User: A tyrosine on a strand, with two phenylalanines nearby, marks this site on the S1 motif domain-containing protein from Thorarchaeota archaeon. The binder is an antibody Fv.

Target: MNKTLSGRIASHTLGRFGGKDIRYGFIGLELPSGEHVRAKVDKYTESETFQIGEQVEVDVETLGDTDIWVARKIRKLH

Starting design: VH: QVQLVQSGPEVKKPGTSMKISCKASGFTFKSYLFQWVRQARGQRLEWIGWIEIYDGLTNYAQKFQERVTITRDMSTSTAYMELSSLRSEDTAVYYCAAISLTTIHREYWGQGTLVTVSS VL: DIQMTQSPSSLSASVGDRVTITCRASQSVGYNLNWYQQKPGRAPKLLIYAGSYLASGVPSRFSGSGSGTDFTLTISSLQPEDFATYYCQQFTMLTFTFGQGTKLEIK

This is the structural model for those sequences.
Amino acid sequence: MNKTLSGRIASHTLGRFGGKDIRYGFIGLELPSGEHVRAKVDKYTESETFQIGEQVEVDVETLGDTDIWVARKIRKLH
Amino acid sequence: QVQLVQSGPEVKKPGTSMKISCKASGFTFKSYLFQWVRQARGQRLEWIGWIEIYDGLTNYAQKFQERVTITRDMSTSTAYMELSSLRSEDTAVYYCAAISLTTIHREYWGQGTLVTVSS
Amino acid sequence: DIQMTQSPSSLSASVGDRVTITCRASQSVGYNLNWYQQKPGRAPKLLIYAGSYLASGVPSRFSGSGSGTDFTLTISSLQPEDFATYYCQQFTMLTFTFGQGTKLEIK
Repeated sequence: MNKTLSGRIASHTLGRFGGKDIRYGFIGLELPSGEHVRAKVDKYTESETFQIGEQVEVDVETLGDTDIWVARKIRKLH
Repeated sequence: QVQLVQSGPEVKKPGTSMKISCKASGFTFKSYLFQWVRQARGQRLEWIGWIEIYDGLTNYAQKFQERVTITRDMSTSTAYMELSSLRSEDTAVYYCAAISLTTIHREYWGQGTLVTVSS
Repeated sequence: DIQMTQSPSSLSASVGDRVTITCRASQSVGYNLNWYQQKPGRAPKLLIYAGSYLASGVPSRFSGSGSGTDFTLTISSLQPEDFATYYCQQFTMLTFTFGQGTKLEIK
């Protein structure tokens, strides 16, 4: 299932496995409704920003048969 | 109805291992991250580690890195935490907590498991 | 691991008092901070998430503020059921460390 979410990056928990580039983590998005959702970030996520406070669009897909969002592309809104 | 039910109290000798179970019901197990936290009598909460249920990825606090193993069983919706080389300082109540990976504020806590390490 | 330091470690107050509790991180955690209430023999209960948002069912007398390294939990008018220990927990960098706690006691 693919979808585009629009919101503000309100939080992130990101890590580097082996002391390298980000390989695993989550971002928290505050949607225009005020709802807070998470999207998983992995090594295939293409991102323009992870900065808290930034307005973004996030292309997401579901992880397997779960309701977990995985971020595929994170774009700044201008 | 959402529940996290932990295994019962244990009394262990120093140098042995203990393994606590945390059985989930009433929510989609694989959509959660499970953290383990302990609290010695009269002391602060202490974070041990987490497991992402879907893919089994774990991360541990540095203090526990060499002694802790967190696992899950998808078929029984149960998370486990095993601590080896037990010491008297490991005497504590151990909690599991399920943190939603989709809804930031949604989380559930188990009832706690007392583990006593004494000779 | 990021260290979290709470202040004060304990506090005596009366019903109706306004109380503030602070939490300081050893490095910036952005907004990745929760506040918990814990009563003796009970698991922690989530009060505030992402620094300032009220968890479901939490009374509006509780509020959170701050970002980065300095965070504050405020109880605007203490009730008898608010006497408990309060913890902050940070969620940045894939570790989830707690503060040492603040015990709030009846005066």

How should I read the comparisons?

Reply: All structures and binding effects are computed, not measured, so they may be mistaken. Numbering is sequential along each chain. H: and L: mark the heavy and light chains, and target residues, like that tyrosine, Y24, have no prefix. Each mutant is compared with the working design, the best so far.

User: In CDR-L2, L:S52 has no steady target contact. What does L:S52R do?

Reply: Predicted binding is about the same, and the arginine finds no lasting partner either. The starting design stays.

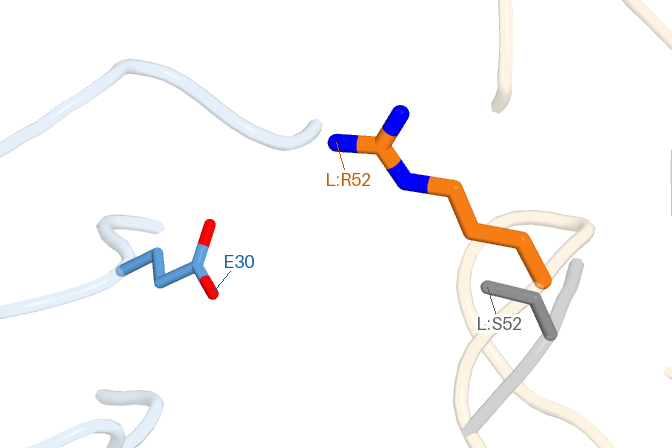
L:S52R near E30, with the old side chain gray, the new one orange and target residues blue. Throughout, dashed lines are the polar contacts of just the one model drawn; some don't hold up in repeat predictions, and the text doesn't count them.

User: How about H:T103L, H:H105I and L:Y53F? In CDR-H3, H:T103 grazes H36 and R38, and H:H105 has no steady contact. L:Y53 lies against E30 and H36, hydrogen bonding to E30.

Reply: This mutant outperforms in silico and becomes the working design. H:L103 packs against V37, A39 and W69 and takes over the backbone hydrogen bond to R38 from H:T102. H:I105 rests on R38, while L:F53 loses the E30 hydrogen bond and adds A10. Extra nonpolar contact probably helps, though no substitution can be credited alone.

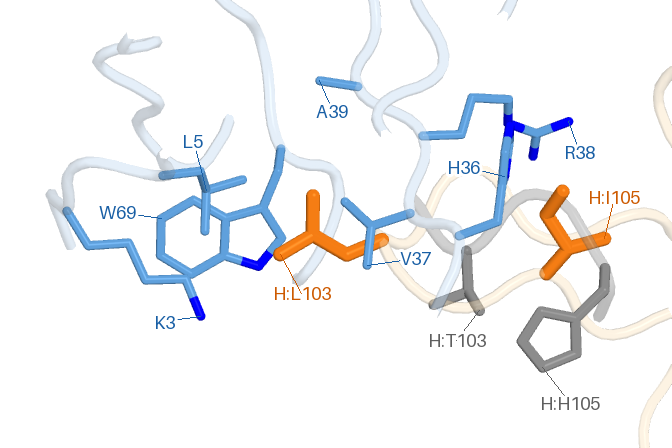
H:T103L and H:H105I by V37, R38, A39 and W69, with the old binder laid onto the new pose.

User: In CDR-H2, H:E52 packs and hydrogen bonds with Y24 and forms a salt bridge with K40. What about H:E52W?

Reply: Predicted binding is much weaker, so it is dropped. Tryptophan covers Y24, G25, F26 and K40, but both polar bonds go, as does the H:L103 backbone bond. Bulk apparently cannot replace the carboxylate.

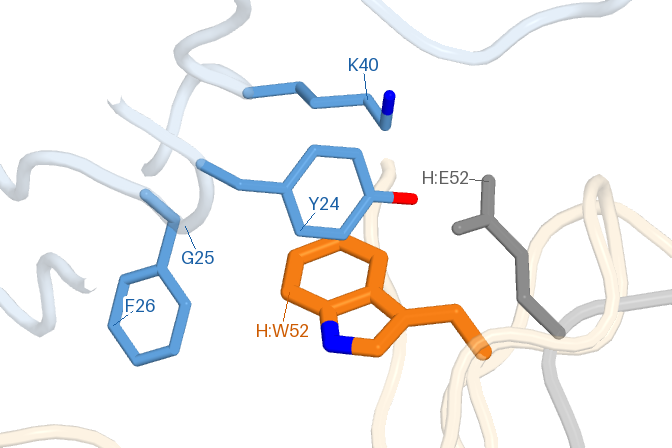
H:E52W with Y24, G25, F26 and K40.

User: And L:N32L in CDR-L1? The asparagine hydrogen bonds to T13 and the H12 backbone.

Reply: It is expected to reduce affinity sharply, so asparagine stays. Leucine touches both residues, but its side chain cannot hydrogen bond, likely leaving their polar groups unsatisfied.

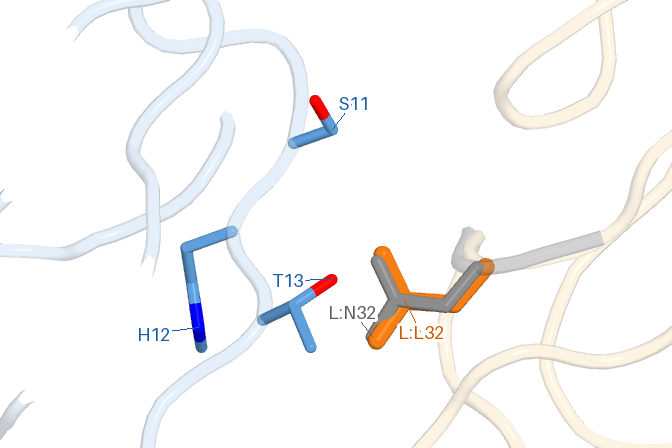
L:N32L with S11, H12 and T13.

User: H:L101 sits against F26 and I68, and L:Y31 against I52. What happens with H:L101I plus L:Y31D?

Reply: The pair underperforms badly in silico and is set aside. H:I101 keeps both partners, whereas L:D31 leaves I52 for A10 and S11. Losing the ring's nonpolar contact may matter, but so may isoleucine's different branching.

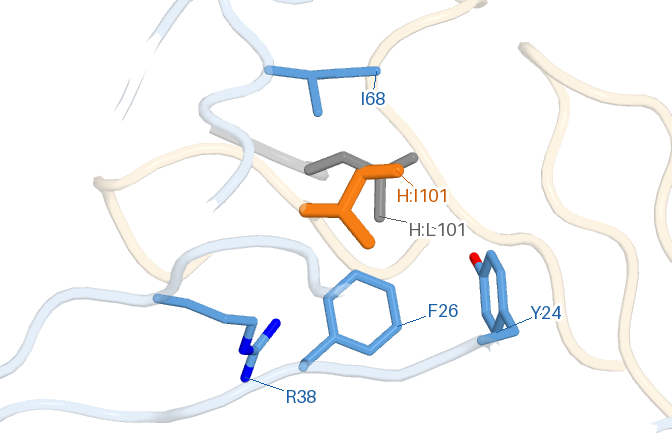
H:L101I with F26, R38 and I68.

User: Take H:T28L with L:F91M. H:T28, in CDR-H1, has no steady contact, and L:F91, in CDR-L3, only brushes T13.

Reply: Together they are expected to hurt greatly, and neither is kept. H:L28 reaches T66 and L:M91 still brushes T13, but H:W50, H:L57 and L:L94 all lose contact with Y24. Perhaps the phenylalanine supports the surrounding loops, though its role is not isolated.

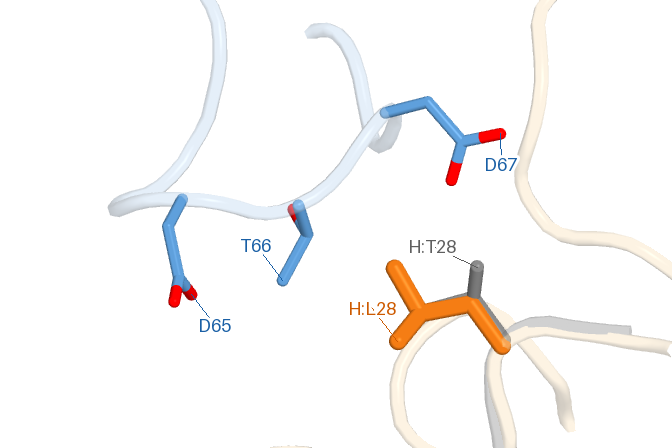
H:T28L with D65, T66 and D67.

User: H:L57 leans on F17 and Y24. Does H:L57I matter?

Reply: Little change in affinity is expected, and leucine stays. Isoleucine reaches both rings, so either shape seems to fit.

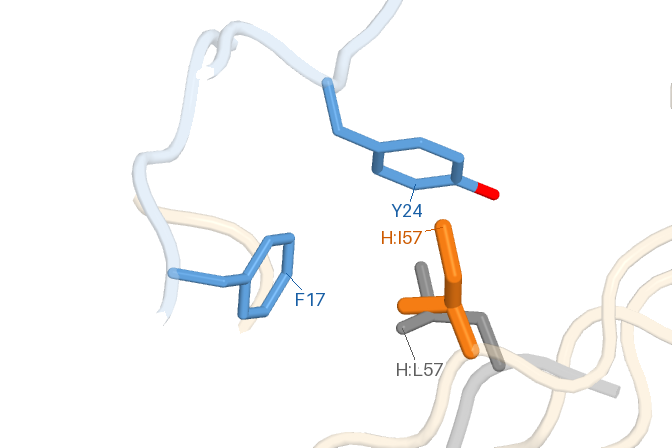
H:L57I with F17 and Y24.

User: Suppose H:E52D joins L:S52R. The glutamate bonds to Y24 and K40, while the serine has no steady partner.

Reply: Predicted binding is stronger, and both enter the working design. H:D52 keeps the glutamate's contacts, L:R52 forms a salt bridge with E30, and H:D55 regains one with K40. H:W50 and H:N59 also meet F17. Since L:S52R alone changed little, the shorter acid probably contributes, by itself or together with the arginine.

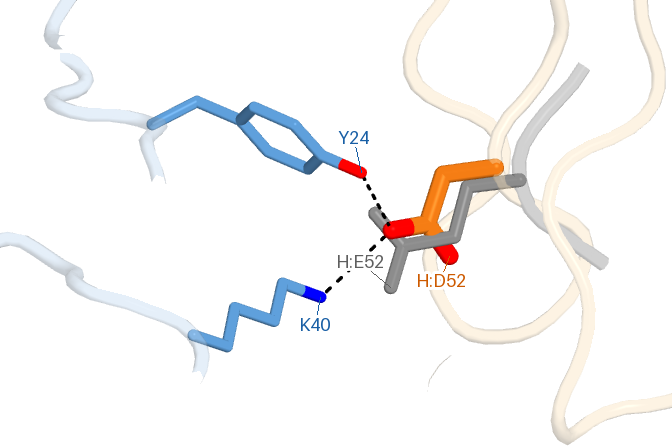
H:E52D with Y24 and K40.

User: In CDR-L3, L:L94 touches T13, F17, Y24 and F26. How does L:L94Y fare?

Reply: It underperforms in silico and is not adopted. Tyrosine retains F17 and Y24 but loses T13 and F26, suggesting that a rigid ring fits this space poorly.

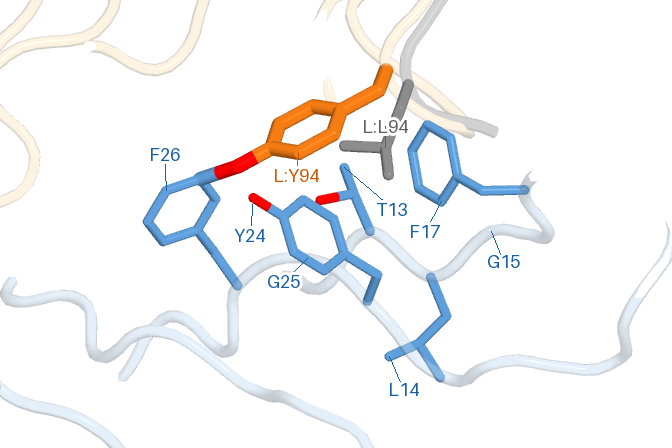
L:L94Y with T13, F17, Y24 and F26.

User: Consider H:D52M, H:T102D and L:A50H. H:D52 holds Y24 and K40, H:T102 rests on D67, and L:A50 skims S11 and H36.

Reply: A large drop in affinity is predicted, so all three are discarded. H:M52 swaps its polar bonds for contact with F26, H:D102 hardly engages R38, D67 or W69, and L:H50 meets H36. Losing the acid at H:52 echoes the tryptophan result, though repulsion between H:D102 and D67 could contribute.

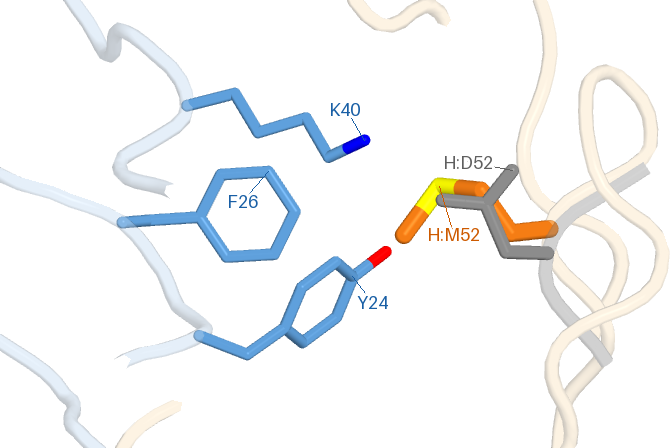
H:D52M with Y24, F26 and K40.

User: What of H:L57V with H:I99F? The leucine contacts F17 and Y24, and the isoleucine just grazes R38.

Reply: Predicted binding is weaker, leaving the working design unchanged. H:F99 lies against R38, but H:V57 no longer reaches Y24. Valine may be too short, or the phenylalanine may crowd CDR-H3.

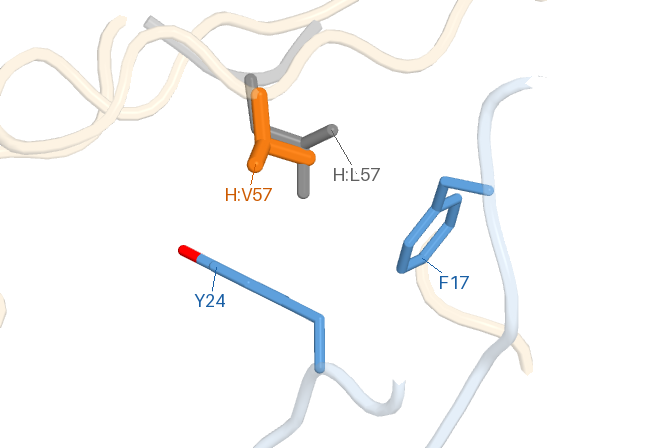
H:L57V with F17 and Y24.

User: H:L103 now nestles against L5, V37, A39 and W69, with its backbone bonded to R38. And H:L103D?

Reply: That substitution is expected to hurt, so leucine remains. Aspartate makes only glancing contact with H36 and R38 and loses the backbone bond. A charge probably suits this nonpolar patch poorly.

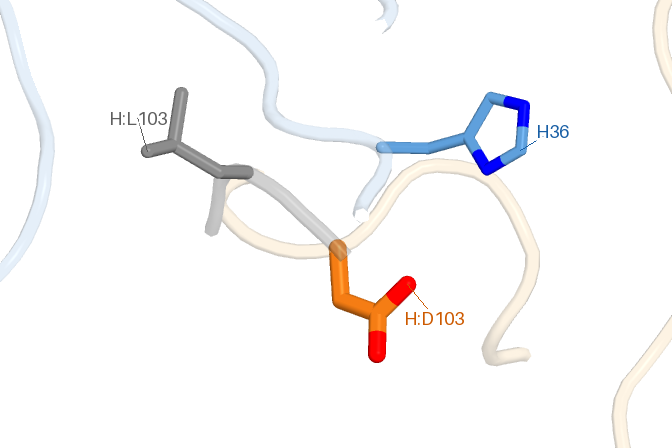
H:L103D near H36, with the old binder laid onto the new pose.

User: What does L:L94M do, given the leucine's contacts with T13, F17, Y24 and F26?

Reply: It is expected to enhance affinity and joins the working design. Methionine gives up F17 but touches T13, G15, Y24, G25 and F26, and its backbone hydrogen bonds to T13. Elsewhere, H:L101 gains contact with K40 and H:D55 loses its salt bridge. A flexible, unbranched chain likely settles here better than leucine or tyrosine.

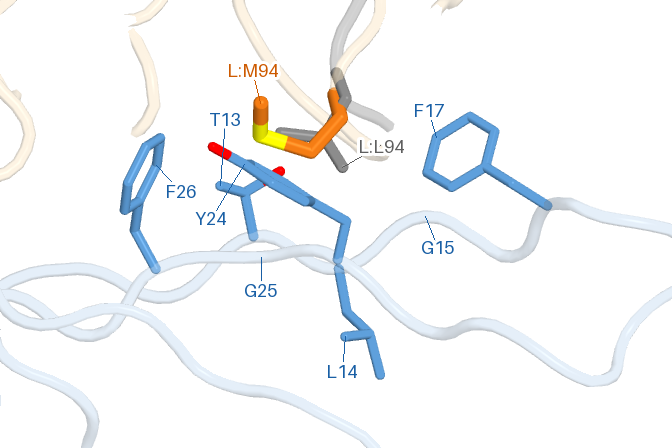
L:L94M with T13, G15, Y24, G25 and F26.

User: How do H:N59G, H:L101I and L:F53D combine? H:N59 touches F17; H:L101 touches F26, K40 and I68; L:F53 touches A10, E30 and H36.

Reply: They underperform by a wide margin in silico and are not carried forward. H:G59 scarcely reaches F17, H:I101 loses K40, and L:D53 trades its packing for a hydrogen bond to H36. The H:L103 backbone bond also disappears. Lost packing and an acid near E30 are plausible causes. Both mutants containing H:L101I fare badly, but neither isolates it.

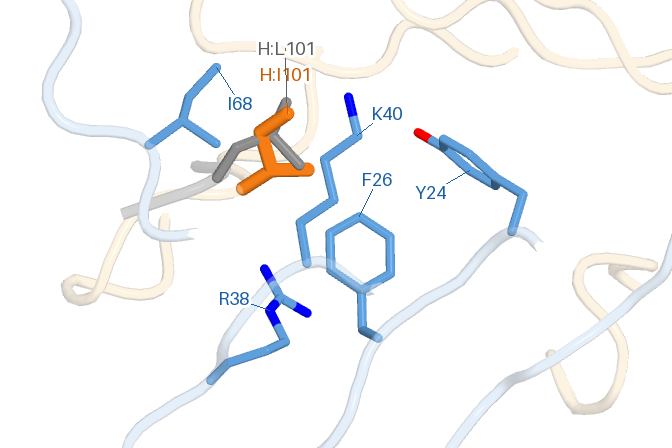
H:L101I with F26, K40 and I68.

User: H:Y54 lies on loop residues L63, T66 and I68, and H:N59 on F17. What about H:Y54H with H:N59Q?

Reply: Predicted binding is essentially unchanged, so the working design stands. H:H54 keeps L63 and I68, and H:Q59 keeps F17, which suggests some tolerance at these positions.

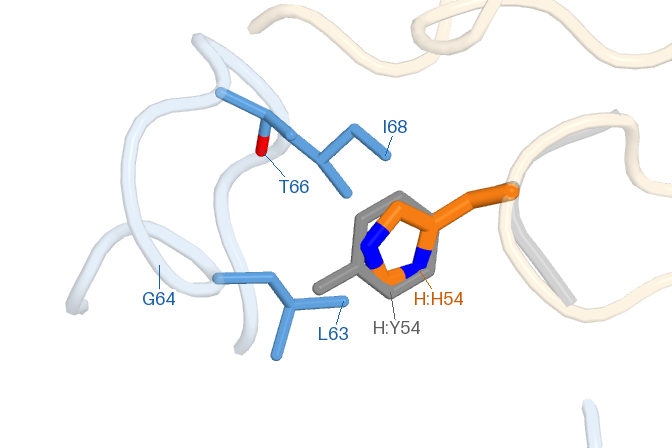
H:Y54H with L63, T66 and I68.

User: Which design is best overall?

Reply: The one carrying H:E52D, H:T103L, H:H105I, L:S52R, L:Y53F and L:L94M. It far outperforms the start in silico, with a confidently modelled interface.

Final design: VH: QVQLVQSGPEVKKPGTSMKISCKASGFTFKSYLFQWVRQARGQRLEWIGWIDIYDGLTNYAQKFQERVTITRDMSTSTAYMELSSLRSEDTAVYYCAAISLTLIIREYWGQGTLVTVSS VL: DIQMTQSPSSLSASVGDRVTITCRASQSVGYNLNWYQQKPGRAPKLLIYAGRFLASGVPSRFSGSGSGTDFTLTISSLQPEDFATYYCQQFTMMTFTFGQGTKLEIK

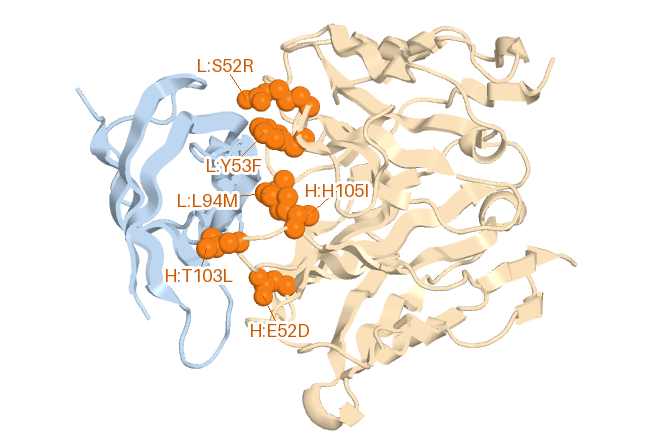
The final complex, target pale blue and binder pale orange, with changed side chains as orange spheres.

User: What does this target want from a binder?

Reply: The predictions favor a short acid at H:52 for Y24 and K40, and a hydrogen-bonding side chain at L:32 for the H12 backbone. They favor leucine at H:103, against L5, V37, A39 and W69 with its backbone paired to R38, and flexible methionine at L:94, between T13 and Y24 to F26. Leucine or isoleucine suits H:57 beside F17 and Y24.

With less certainty, because these changed in groups, they favor H:L101 on F26 and I68, H:I105 on R38, L:R52 facing E30, and aromatic rings at L:31, L:53 and L:91. They disfavor nonpolar replacements at H:52 or L:32, an acid at H:103 and tyrosine at L:94.